# Editing a minibinder against a cyanobacterial HEAT repeat protein

The target is a HEAT repeat domain-containing protein from Cyanophyceae.

Target sequence: MNYPDWLSEVADLLADPESSARIGAAHAIAYSANEQGVPLLRLRAKIGDQPEVLSEYLAALLKLAPEQSLKFVASYLHAPQPQTQELVALVLGESRLPEVFDILRSWWEKTVNPELHSTGLLAIAMIRDDKSFEFLLSIIADGTGPEAKNAIAALRLYRHDRLLWQRIREASEKRGDSNLLKLIDRD

Starting binder sequence: SPLEEFRQKLRSFSKIAKQNPESRKEGLEELIEFVKKVIEEIKDSNPGLAIIFKGFLAYLESLAEQ

Predicted complex (target, then binder):
Amino acid sequence: MNYPDWLSEVADLLADPESSARIGAAHAIAYSANEQGVPLLRLRAKIGDQPEVLSEYLAALLKLAPEQSLKFVASYLHAPQPQTQELVALVLGESRLPEVFDILRSWWEKTVNPELHSTGLLAIAMIRDDKSFEFLLSIIADGTGPEAKNAIAALRLYRHDRLLWQRIREASEKRGDSNLLKLIDRD
Amino acid sequence: SPLEEFRQKLRSFSKIAKQNPESRKEGLEELIEFVKKVIEEIKDSNPGLAIIFKGFLAYLESLAEQ
């Protein structure tokens, strides 16, 4: 019995001129949990695509084979387009993989673009581990005014956790910046 | 093949949705119903492809919720 190669047919959808077809194919490959799709998604990502579509290939890779794909996905933090860097930072943050904090912090510290700097803090907050939380508190305490403001904005993901939110308020109070306290109290 | 038919329906949907944004929701619902029908038709004869279509279904349903 000859098995139709559904990977071959799905590969054609990854080359489809419609971006919704390419995105859908990436989602379907990830849903299949079939790691035979990993080389196909890596090739498609290397060919390149619009930032929104490329980020879906990278997200699918992290779902299918997180350990195998992490370094490949993280390399796109250095892509030439800022929008690609932004979306990849968010993809990494949502993955919550153990190595992601160190990767995002290192990248964030070298980033000078204000929009990427802001999004980078959000991506770090999305990890929801202790290191990410403590780092963001340190930015509130010791960062520039704009950095502290962006850290508070990112930490609103935690506003329903009373103990964590109290620590965020305390860090802002110790800094003595009334503008930060206004951001915290504005619900 | 079911995948090629889906491909053509998706392209048609994308074109129509760009020209008539008001019809996007109805077109998406039609595409979702097509995918559900394909899954039922092939789930025994081609279970590997059925899983792929279940993945497409999940994606399309997420779009419909936006």

Every structure and binding outcome here is a computational prediction, not a measurement.

## 1. L3->V, R7->Q, K18->L and K54->F

The binder bearing these edits is predicted to underperform the baseline, our starting design. Originally, binder L3 rests against target E9 and L13, K54 against Y31, and R7 and K18 form salt bridges with D16 and E18. The variant cannot be placed reliably. Removing positive charges that face acidic residues may hurt, but no edit is isolated.

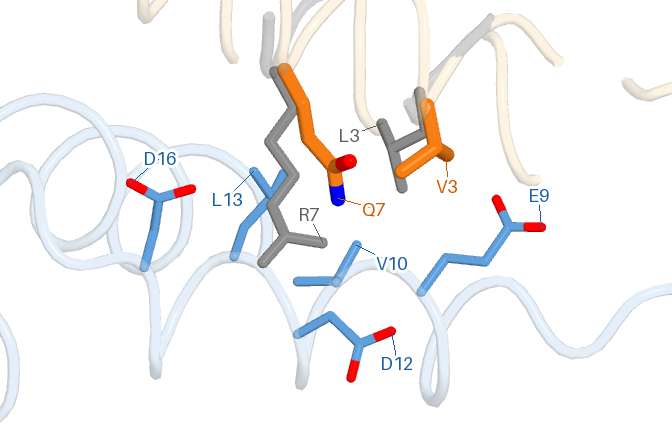
R7->Q and L3->V overlaid on the baseline pose near target E9, L13 and D16, with old side chains gray, new ones orange and target residues blue. The close-ups each come from a single predicted structure, whose polar contacts are dashed; the description keeps to bonds found in a majority of the models.

## 2. L3->Y, S14->A, G48->L and I51->E

This variant behaves as a compromised binder in the prediction, and its position is uncertain. Alanine cannot make the hydrogen bond from binder S14 to target S20, and glutamate puts a charge where I51 meets target Y31 and S32. Positions 3 and 48 also gain bulk, so the blame cannot be assigned.

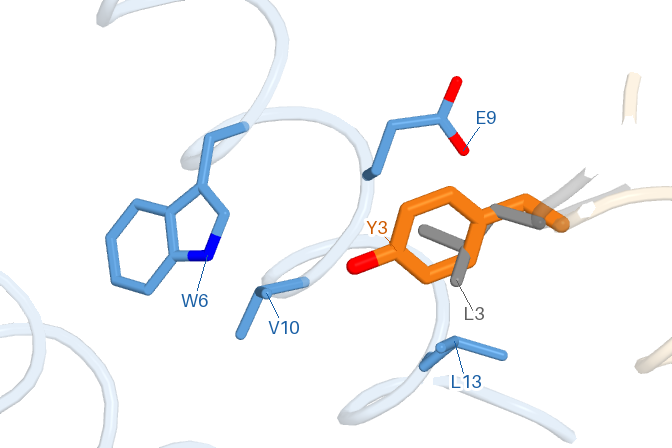
L3->Y near target W6, E9, V10 and L13.

## 3. R7->V

Predicted affinity decreases relative to the baseline. Binder R7, on helix 1, lies against target L13 and pairs with D16; with valine, no dependable pose emerges. Valine has neither the reach nor the charge, suggesting that arginine helps hold this helix in place.

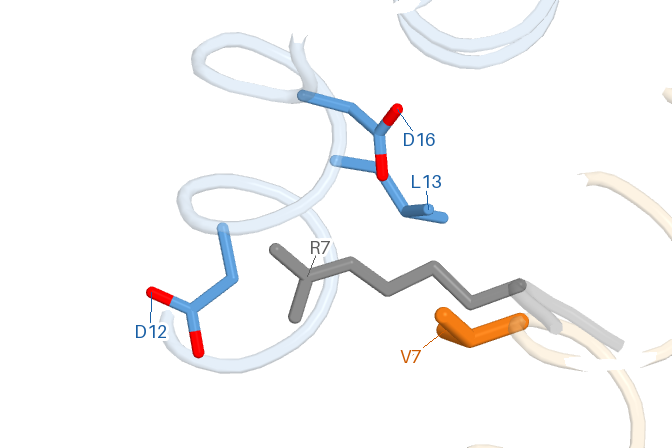
R7->V overlaid on the baseline pose beside target D12, L13 and D16.

## 4. L3->R, S14->Q, G48->V and Y59->T

All told, this variant is predicted to bind more weakly, again without a settled pose. Threonine removes the ring that binder Y59 lays over target I23, G24 and H27. That is a plausible loss, though the accompanying edits could equally be responsible.

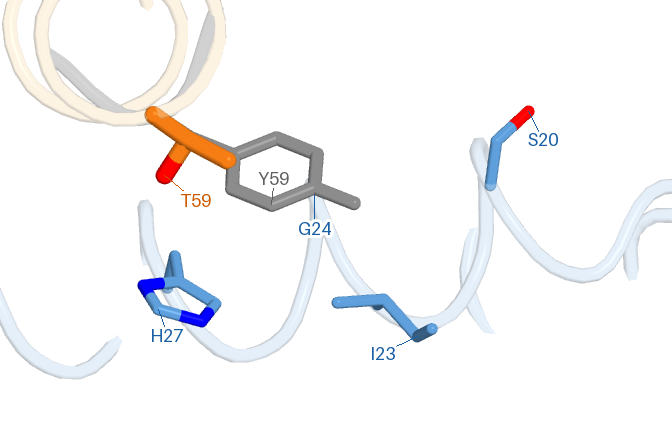
Y59->T overlaid on the baseline pose near target I23, G24 and H27.

## 5. L10->F

Bearing this substitution, the binder has essentially unchanged predicted strength. Binder L10 contacts target A21, but the phenylalanine variant is too uncertainly placed to say what the ring touches. We keep the starting design.

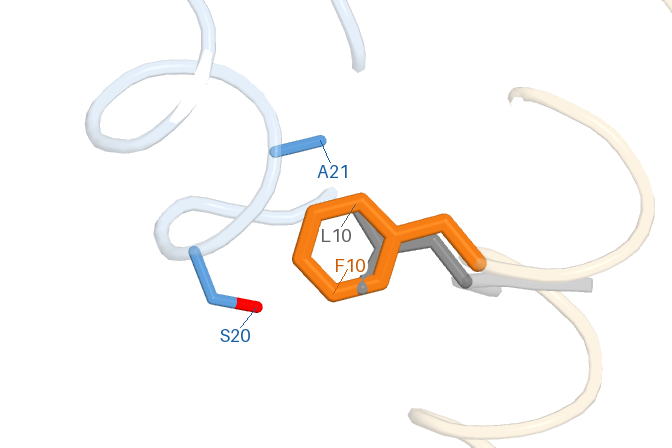
L10->F beside target S20 and A21.

## 6. E4->R, A58->Q and Y59->F

The binder bearing these edits outperforms the baseline in the prediction, and all are carried forward. On helix 3, Q58 reaches target Y31, which alanine did not steadily touch. F59 keeps the tyrosine's contacts with target I23, G24 and H27, so the hydroxyl appears dispensable. Position 4 has no consistent partner before or after, although arginine may suit the acidic surface nearby. The gain belongs to the set.

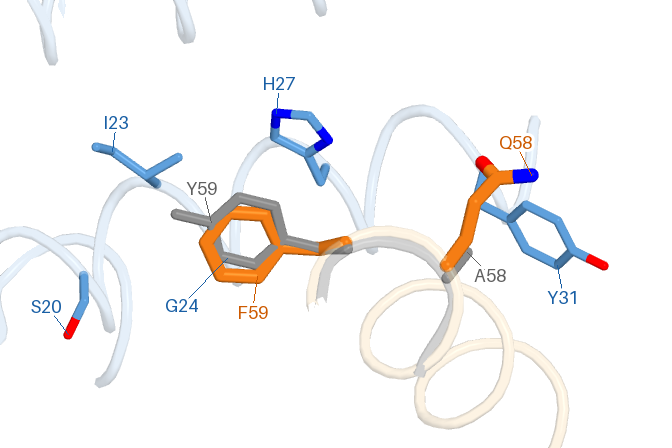
Y59->F and A58->Q near target I23, G24, H27 and Y31.

## 7. F59->H

This variant is modelled as a poorer binder than the baseline. Histidine touches the same target residues, I23, G24 and H27, so the contacts alone do not explain the drop. Its smaller, more polar ring probably covers this largely nonpolar patch less well.

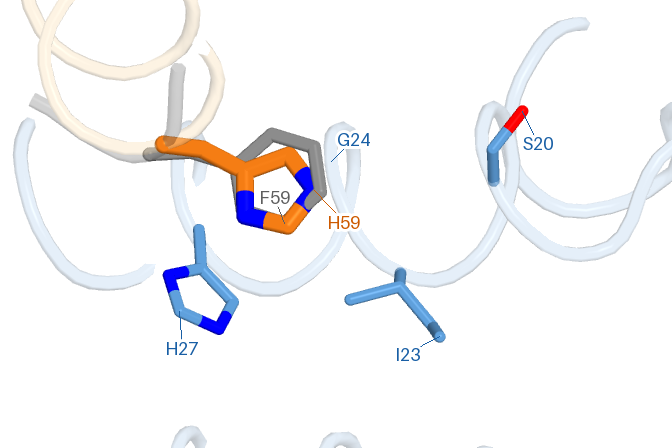
F59->H against target I23, G24 and H27.

## 8. F56->T

Predicted affinity falls sharply from the baseline. Binder F56 sits over target L13, G24, A25 and A28, where the small residues leave room for a large side chain. The threonine variant has no reliable placement. A short, polar residue presumably leaves this hydrophobic hollow unfilled.

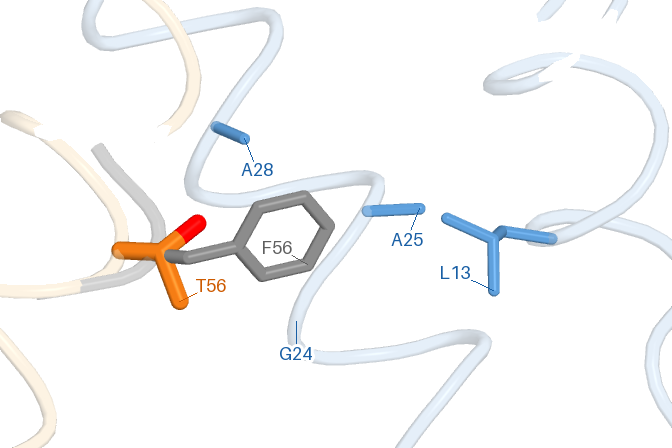
F56->T overlaid on the baseline pose at target L13, G24, A25 and A28.

## 9. R11->N

Overall, this variant is predicted to bind more strongly, and it becomes the baseline. Binder position 11 trades a salt bridge with target D16 for a hydrogen bond to the same residue. With binder R7 available to pair with D16, a neutral partner may suffice, though why it should do better is unclear.

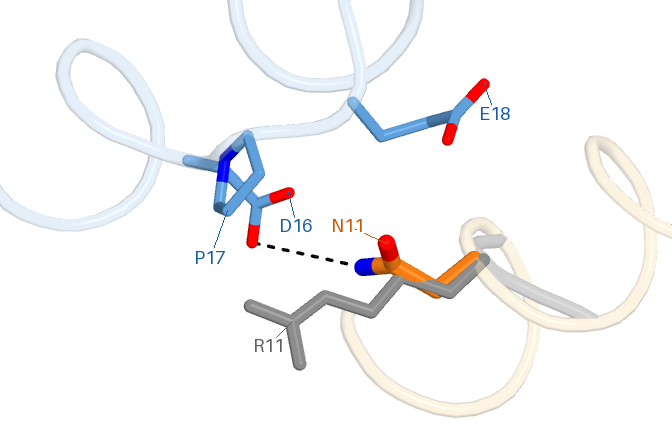
R11->N beside target D16, P17 and E18.

## 10. G48->L

With this substitution, the binder is expected to bind less strongly. Binder G48, on helix 3, only grazes target W6, and leucine makes no consistent target contact at all. The added hydrophobic bulk buys no interface, so glycine stays.

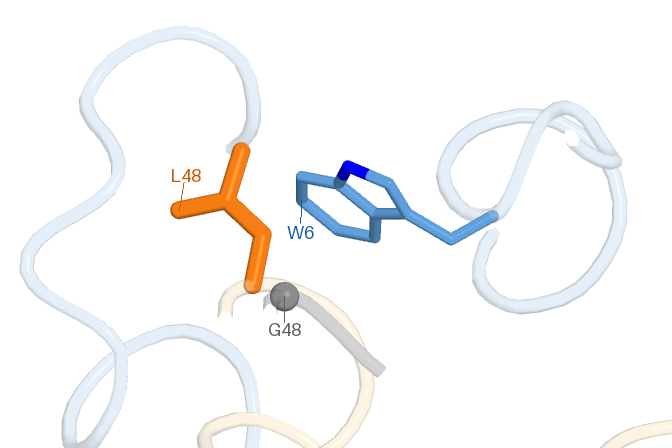
G48->L near target W6.

## 11. I51->K

The binder bearing this edit is predicted to outperform the baseline and replaces it. Isoleucine touches target Y31 and S32, whereas lysine keeps only S32. Meanwhile, neighboring binder I52 picks up target V10 and S32. A flexible chain with a polar tip may suit this edge of the site and let helix 3 seat better.

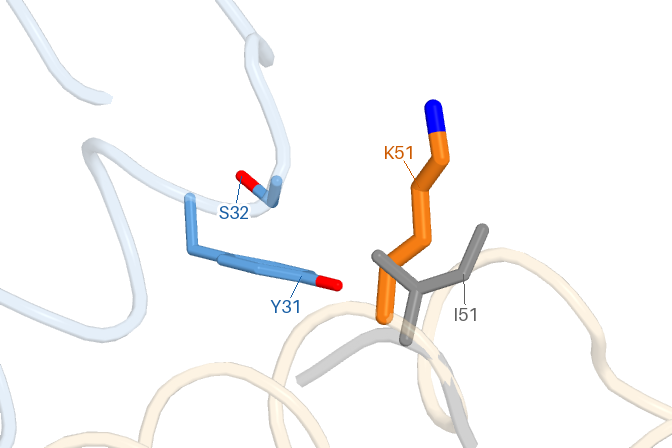
I51->K beside target Y31 and S32.

## 12. K54->E

In the prediction, this variant behaves much like the baseline and is not kept. Glutamate lies against target Y31 as lysine does, suggesting that the sign of the charge matters little here. Binder R4 gains a salt bridge to target E9 and binder K51 reaches Y31, without net benefit.

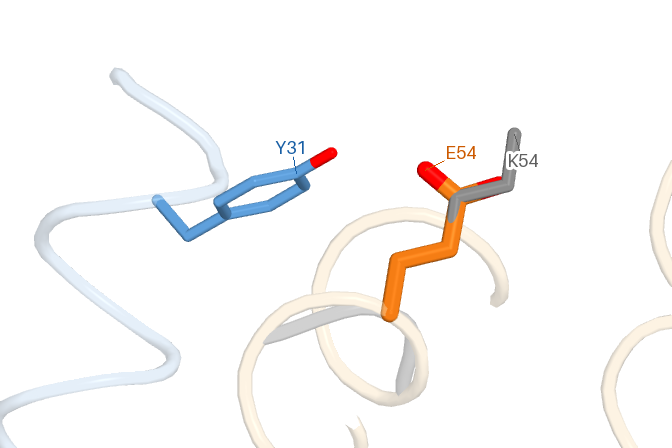
K54->E against target Y31.

## 13. K18->R, G48->L and K54->E

Predicted affinity is maintained, and the baseline stands. Binder R18 preserves lysine's salt bridge with target E18, L48 merely brushes target W6, and E54 stays against target Y31. The bridge from binder R4 to target E9 reappears. The cost of G48->L alone is not evident here, so it seems to depend on context.

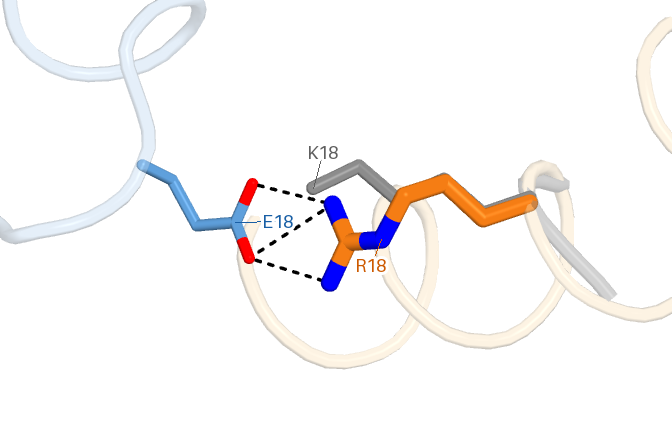
K18->R beside target E18.

## 14. K54->V

This variant is predicted to bind far more weakly than the baseline. Valine still touches target Y31, and binder K51 joins it, so lost contacts are not the explanation. Lysine and glutamate are both longer and better helix formers than β-branched valine, which may unsettle helix 3 or fit the ring poorly.

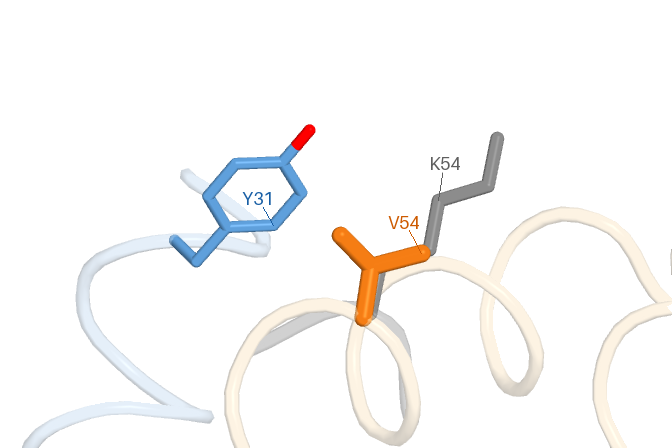
K54->V against target Y31.

## 15. L10->F, N11->R, I52->F and F56->L

Bearing these substitutions, the binder is predicted to bind more strongly, and it becomes the baseline. Binder F10 extends from target A21 to E18 and S20, and R11 restores the salt bridge to target D16. Binder F52 keeps target W6, V10 and A28, gives up S32, and adds L13 and I29, while L56 retains only A28.

Elsewhere, binder F6 meets target L13, N46 hydrogen-bonds to W6 and K51 touches Y31, while binder L3 loses W6. The ring at 52 may take over some of the burial that F56 provided, but no edit earns individual credit.

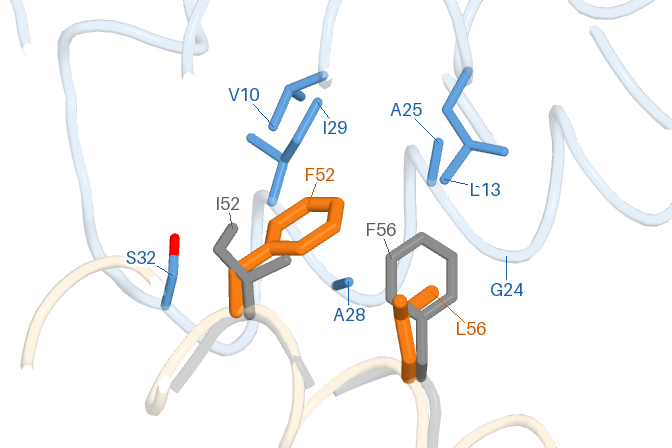
I52->F and F56->L among target V10, L13, G24, A25, A28, I29 and S32.

## 16. R7->E

The binder bearing this edit falls far below the baseline in the prediction. Binder R7 lies along target D12 and L13 and bridges to D16; the glutamate variant finds no trustworthy pose. Placing a negative charge beside these aspartates likely turns attraction into repulsion.

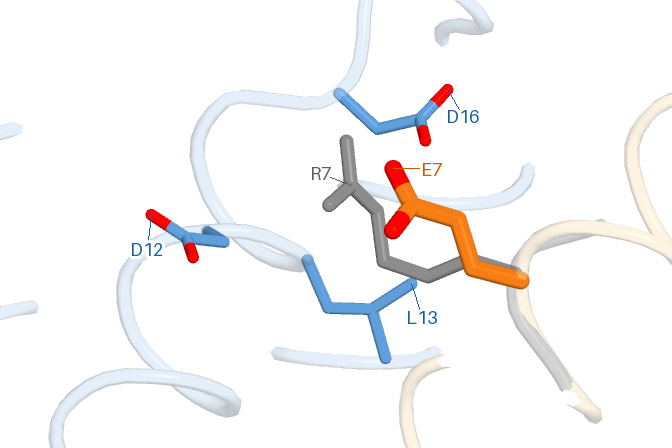
R7->E overlaid on the baseline pose beside target D12, L13 and D16.

## 17. R4->K

This variant is modelled as equivalent to the baseline, so arginine stays. Lysine still touches target E9 but loses the salt bridge, and binder K51 loses its hydrogen bond to the backbone of target S32. Neither interaction appears decisive.

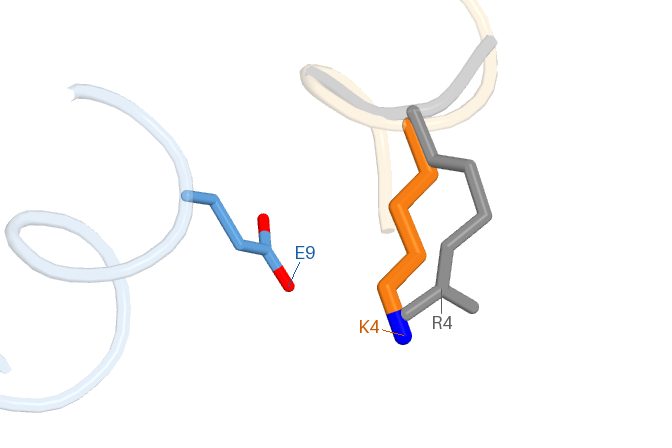
R4->K beside target E9.

## 18. R7->E, K51->E, L56->F and F59->W

Predicted affinity is about level with the baseline, but the binder docks differently. Binder E7 leaves target D12, L13 and D16 to touch L43 and I47 and bridge to R44. E51 has no steady partner, whereas lysine engages target Y31 and S32. Binder F56 moves from target A28 to P39 and L43, and W59 leaves I23, G24 and H27 for L7, P39 and L40, hydrogen-bonding to Q36.

The tie therefore does not show that the original site tolerates these edits, and they are not kept.

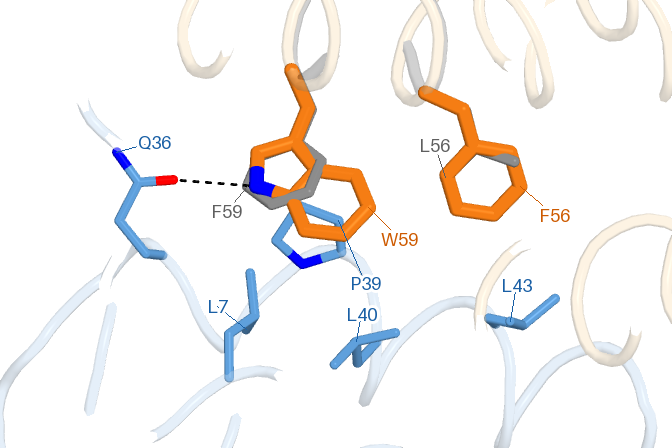
F59->W and L56->F near target L7, Q36, P39, L40 and L43, with the old binder overlaid on the new pose.

## What the target wants

The best design is variant 15, which has a confidently modelled interface and is predicted to bind far better than the start. Its net edits are E4->R, L10->F, I51->K, I52->F, F56->L, A58->Q and Y59->F.

Final binder sequence: SPLREFRQKFRSFSKIAKQNPESRKEGLEELIEFVKKVIEEIKDSNPGLAKFFKGLLQFLESLAEQ

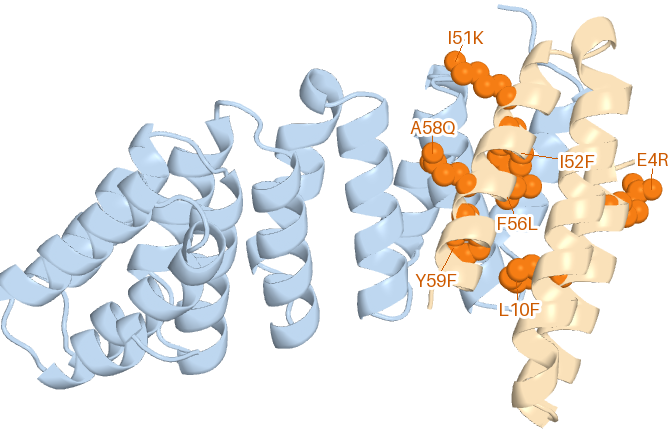
The final complex, with the target pale blue, the binder pale orange and side chains that differ from the start as orange spheres.

The predictions favor a positively charged helix 1 facing target E9, D16 and E18. Binder R7 has the clearest support, since both valine and glutamate there weaken predicted binding. Lysine or arginine appears to serve at 4 and 18, and asparagine or arginine at 11. Binder F6 and F10 add contact with target L13 and A21.

On helix 3, they favor large hydrophobic residues at 52 and 56 over the patch around target V10, L13 and A28, with F52 and L56 the pairing in the best design. Phenylalanine suits position 59, over target I23, G24 and H27. Along target Y31 and S32, long polar chains fare well: lysine at 51, lysine or glutamate at 54, and possibly glutamine at 58.

For this pose, the predictions argue against a negative charge at 7, valine at 54, threonine at 56 and histidine at 59, and they give no reason to add bulk at 48.